Interviewer: The target is a PPC domain-containing protein from Christensenella hongkongensis: MKYRVFGETIALRLEKGDKIMECIKDICTRVTAVKAGTISGLGACRTATLGVYNLPGKEYIPHDYEGNLELASLTGNVSQMNGEVYLHIHAVFGDEKGNVYAGHLNEAEISATGEIFITVLDGVIDRKYSDEIGLNLMQF

The starting nanobody, numbered sequentially along its chain, is: QVQLVESGGGLVQAGGSLRLSCAASGFTVSDPSMYWYRQAPGKEREWVAAIYTLEDDIEYADSVKGRFTISRDNAKNTVYLQMNSLKPEDTAVYYCYVIWGRFYWGQGTQVTVSA

Designer: Every structure and binding outcome here is a prediction, with no measurement behind it.

Interviewer: Take arginine in place of Tyr52 in CDR2, with tryptophan in place of Tyr97 in CDR3. Does this mutant match, exceed or fall short of the starting design?

Designer: Its predicted binding falls far short. Tyr52 lay against the target's Tyr3 and Arg4, while Tyr97 hydrogen-bonded to the target's Gly7 backbone. The mutant has no reliable pose. Arginine beside Arg4 could be repelled, but either swap may be responsible.

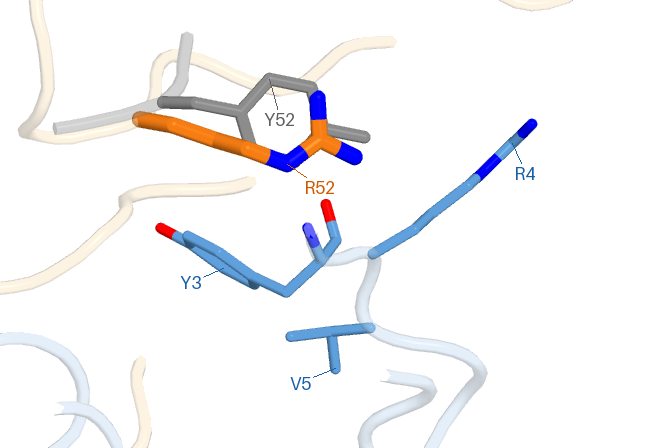
Arginine in place of Tyr52 near the target's Tyr3, Arg4 and Val5, with the old side chain gray, the new one orange and target residues blue. Here and below, any dashes link polar atoms that lie close in one sampled model; the description keeps to bonds found in a majority of the models.

Interviewer: I can only afford mutants that improve binding. Does phenylalanine in place of Ile99, in CDR3, qualify?

Designer: It doesn't; predicted binding is flat. The ring covers the same largely hydrophobic target patch: Val5, Ile10, Thr32 and Val120. Elsewhere, the binder gains contacts with the target's Met1 and Tyr3 but loses others with Val5 and Gly7, perhaps an even trade.

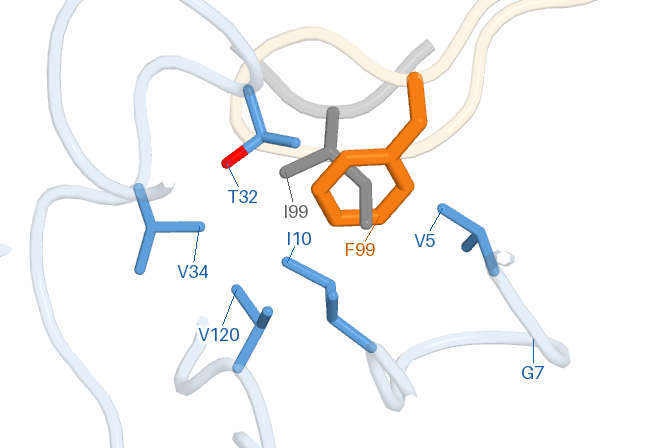
Phenylalanine in place of Ile99, among the target's Val5, Ile10, Thr32 and Val120.

Interviewer: Is the binder worse with lysine in place of Tyr97 and tryptophan in place of Phe103, both in CDR3?

Designer: Yes, it is predicted to bind far worse, with no dependable pose. Phe103 rested on the target's Glu8, Val120 and Asp122. Flexible, charged lysine may poorly replace the ring against the target's Gly7, though the swaps aren't separated.

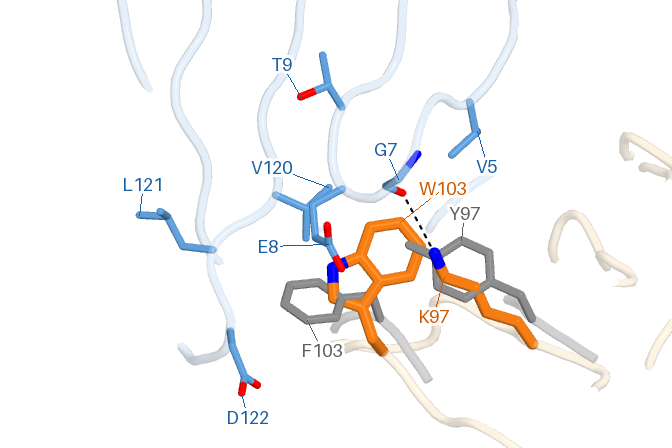
Tryptophan in place of Phe103 and lysine in place of Tyr97, near the target's Gly7, Glu8, Val120 and Asp122.

Interviewer: Would alanine in place of Ser33, in CDR1, be a step backward?

Designer: No, in the predictions it is more like standing still. Alanine gives up serine's hydrogen bond to the target's Tyr3 but still touches that residue, so the bond seems to add little. The starting design remains the running best.

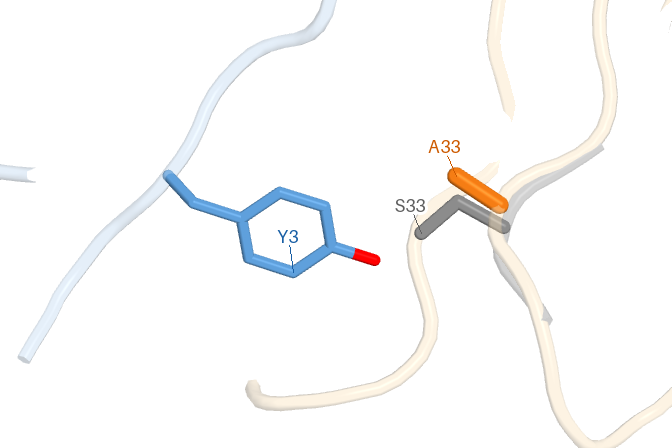
Alanine in place of Ser33, beside the target's Tyr3.

Interviewer: How does tryptophan in place of Asp57, in CDR2, with aspartate in place of Tyr97, compare with the running best?

Designer: It falls far short in predicted binding, and no convincing pose emerges. Asp57 had no consistent target contact. Aspartate at 97 probably cannot reach the target's Gly7 as tyrosine did, although the bulky tryptophan could also be to blame.

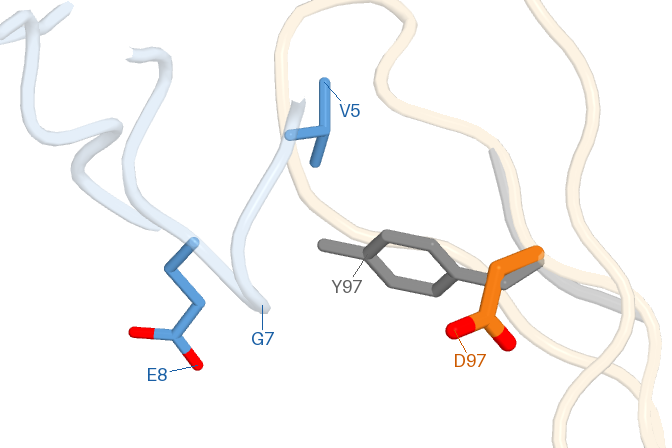
Aspartate in place of Tyr97, laid onto the earlier design's pose near the target's Val5, Gly7 and Glu8.

Interviewer: Does histidine in place of Tyr52, alone, earn a place in my budget?

Designer: It doesn't; predicted binding goes down and the pose becomes uncertain. This single swap shows that the position matters. A smaller, more polar ring probably covers the target's Tyr3 and Arg4 less well.

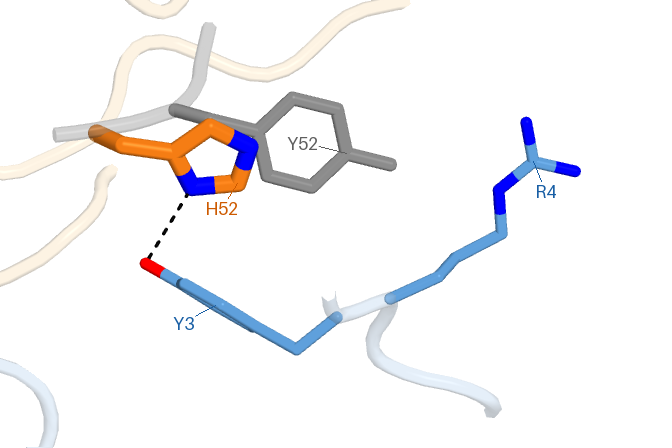
Histidine in place of Tyr52, near the target's Tyr3 and Arg4.

Interviewer: Is binding worse with glutamate in place of Tyr97 and asparagine in place of Gly101, in CDR3?

Designer: Yes, far worse by prediction, without a trustworthy pose. Gly101 made backbone-to-backbone hydrogen bonds with the target's Thr32 and Ala33, and a side chain might hinder that close approach. Glutamate also brings negative charge near the target's Glu8. Either could be costly.

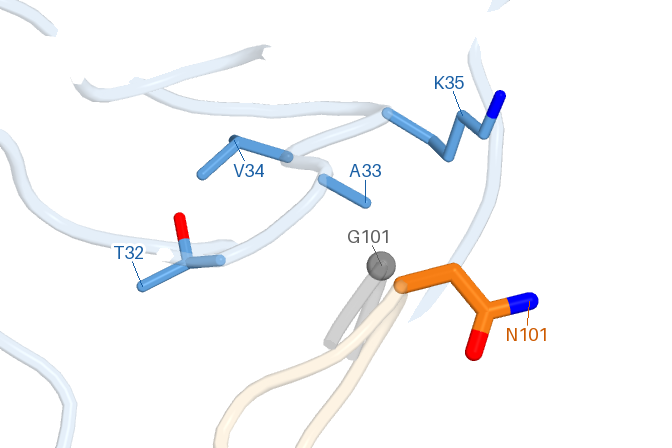
Asparagine in place of Gly101, near the target's Thr32, Ala33, Val34 and Lys35.

Interviewer: Would methionine in place of Trp100 and tyrosine in place of Phe103, both in CDR3, set us back?

Designer: Yes, modelled binding worsens sharply, and no pose is well supported. Trp100 spread across the target's Arg30, Val31, Thr32 and Ala33, at the end of a helix. Slender methionine may cover too little, though the added hydroxyl at 103 cannot be cleared.

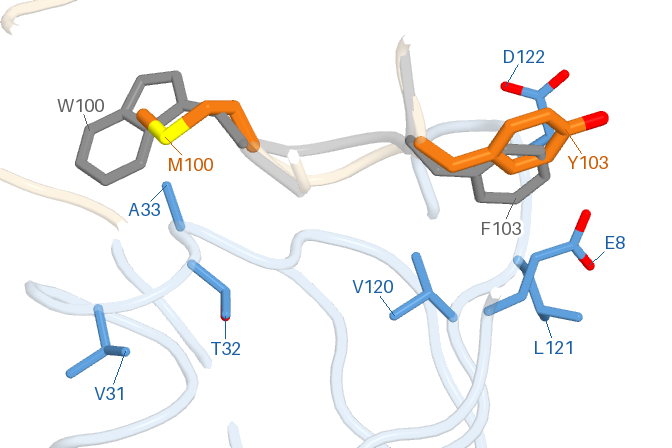
Methionine in place of Trp100 and tyrosine in place of Phe103, laid onto the earlier pose near the target's Glu8, Val31, Thr32 and Val120.

Interviewer: Does aspartate in place of Thr53, in CDR2, with tryptophan in place of Phe103, match, exceed or trail the running best?

Designer: It exceeds it in predicted binding, and both swaps carry forward. Asp53 keeps the hydrogen bond to the target's Tyr3, rests against it, and adds a salt bridge to Arg30. Trp103 keeps phenylalanine's contacts and hydrogen-bonds to the target's Glu8, as its ring NH allows. The binder's Leu54 loses its contacts. Neither swap earns sole credit, but lysine now looks the likelier culprit in the earlier Trp103 mutant.

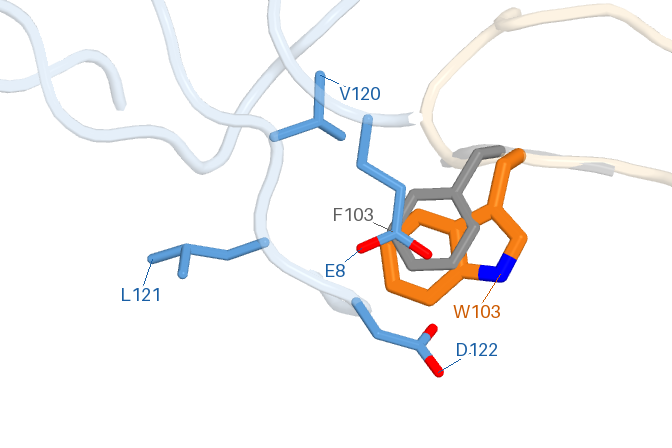
Tryptophan in place of Phe103, with the target's Glu8, Val120, Leu121 and Asp122.

Interviewer: Does valine in place of Trp100 qualify as an improvement?

Designer: It doesn't; predicted binding drops steeply, leaving no credible pose. Tryptophan covered the target's Val31, Thr32 and Ala33. Valine, like methionine, is hydrophobic but smaller, suggesting that this surface needs a broad side chain.

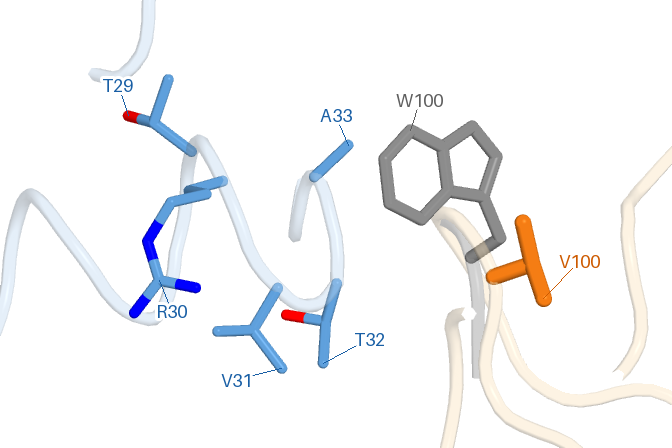
Valine in place of Trp100, near the target's Thr29 through Ala33.

Interviewer: Is the binder worse with valine in place of Pro32 and leucine in place of Tyr35, both in CDR1?

Designer: No, it is predicted to bind far better and becomes the running best. Val32, like proline, only grazes the target, and Leu35 touches the target's Val5 as tyrosine did. The binder's Tyr52 now reaches Val5 and hydrogen-bonds to its backbone, while Ile99 loses touch with Val5. Smaller leucine may make room, or removing proline may relax the loop.

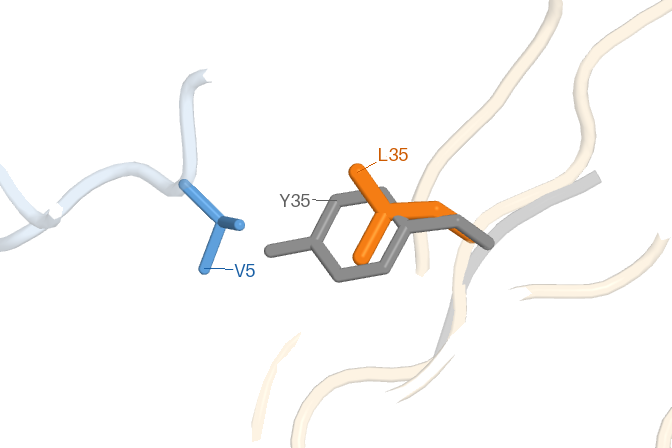
Leucine in place of Tyr35, beside the target's Val5.

Interviewer: Would phenylalanine in place of Asp57 and methionine in place of Ile99 be a step backward?

Designer: Yes, a large one in predicted binding. In the running best, Asp57 forms a salt bridge with the target's Arg4, which phenylalanine merely leans on. Met99 keeps isoleucine's contacts, but the binder's Tyr52 loses its hold on the target's Val5. Those lost polar bonds plausibly matter, though neither swap is isolated.

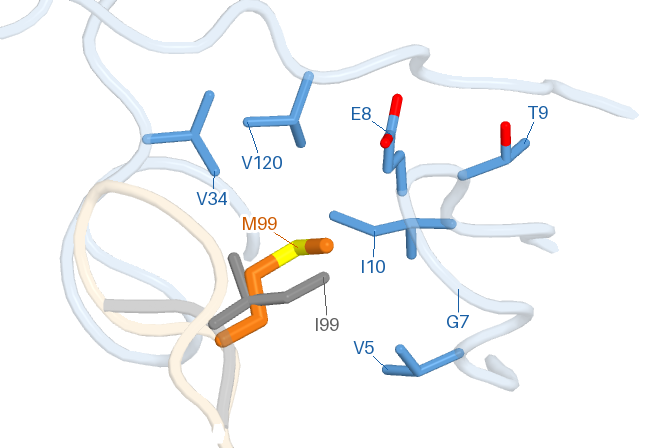
Methionine in place of Ile99, among the target's Val5, Glu8, Ile10 and Val120.

Interviewer: Where does phenylalanine in place of both Tyr52 and Tyr97 stand against the running best?

Designer: Far short of it, the predictions say. Both rings still touch the target, but without hydroxyls they lose the hydrogen bonds to its Val5 and Gly7 backbone. Phe52 loses Val5 altogether. The binder's Tyr37 picks up a bond to Gly7, apparently without compensating. At least one hydroxyl seems important.

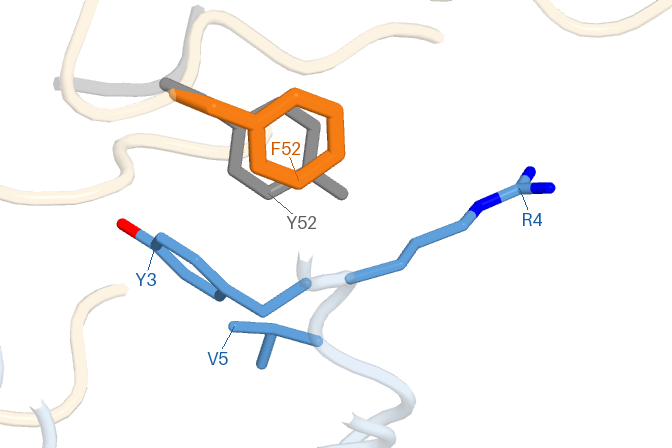
Phenylalanine in place of Tyr52, near the target's Tyr3, Arg4 and Val5.

Interviewer: Is alanine in place of Ser33 worth my budget on the current running best?

Designer: It is; predicted binding goes up, and the swap carries forward. The hydrogen bond to the target's Tyr3 goes, and alanine only brushes Tyr3 and Val5, so the contacts don't explain the gain. The same swap was neutral earlier, so its surroundings matter.

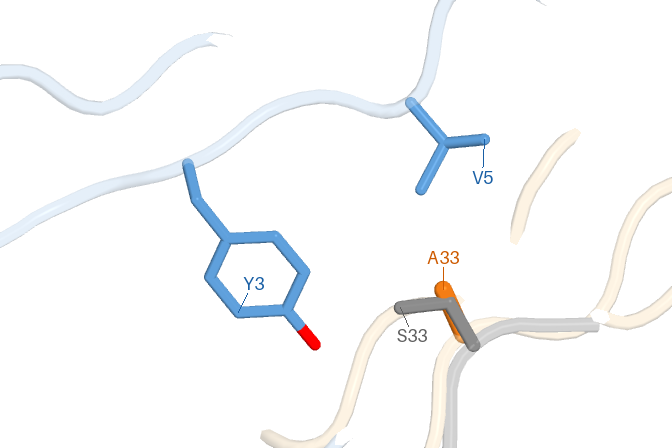
Alanine in place of Ser33, near the target's Tyr3 and Val5.

Interviewer: Is binding worse with leucine in place of Asp31 and phenylalanine in place of Leu35, both in CDR1?

Designer: Yes, it is predicted to be worse. Leu31, like aspartate, hardly reaches the target's Arg30 and Val31, and Phe35 still touches Val5. However, the binder's Ile99 and Arg102 lose their packing against the target's Ile10 and Asp122, respectively. A ring at 35 might nudge CDR3, or the negative charge near Arg30 may be missed.

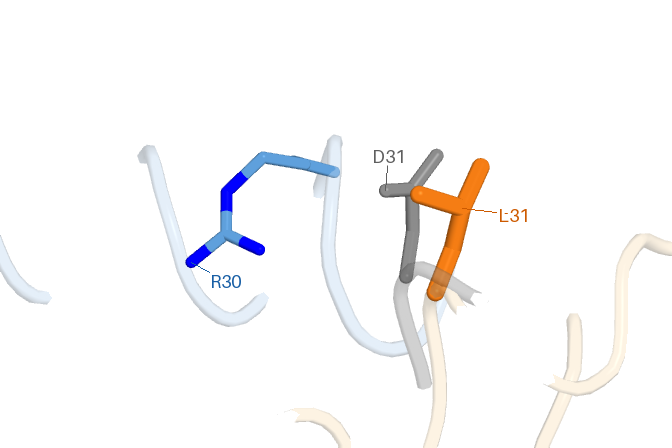
Leucine in place of Asp31, near the target's Arg30.

Interviewer: Which design is best overall?

Designer: The one carrying Val32, Ala33, Leu35, Asp53 and Trp103. It has a confidently modelled interface and is predicted to bind far better than the start. Its sequence is: QVQLVESGGGLVQAGGSLRLSCAASGFTVSDVAMLWYRQAPGKEREWVAAIYDLEDDIEYADSVKGRFTISRDNAKNTVYLQMNSLKPEDTAVYYCYVIWGRWYWGQGTQVTVSA

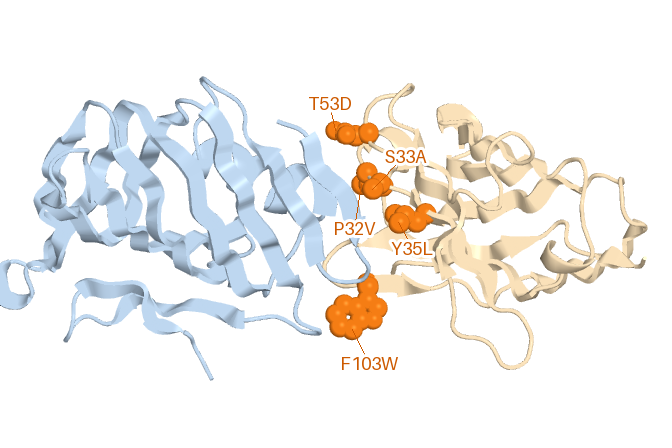
The whole final complex, with the target pale blue, the binder pale orange and side chains that differ from the start as orange spheres.

Interviewer: What does this target want from a binder?

Designer: The predictions favor tyrosines at binder positions 52 and 97, hydrogen-bonding to the target's backbone at Val5 and Gly7. They favor acidic residues facing its arginines: Asp53 for Arg30, and Asp57 and Glu59 for Arg4.

In CDR3, they favor a hydrophobic residue at 99 against the target's Ile10, Thr32 and Val120, and broad Trp100 over Val31 to Ala33. Gly101 pairs with the target's Thr32 backbone, Arg102 forms a salt bridge with its Asp122, and Trp103 bonds to its Glu8. In CDR1, they favor small Ala33, with Val32 and Leu35 as a pair.

They disfavor shrinking Trp100 or replacing Tyr52. Changing Tyr97, losing Asp57's charge and restoring a ring at 35 also look risky, though those swaps appear only in combination with others.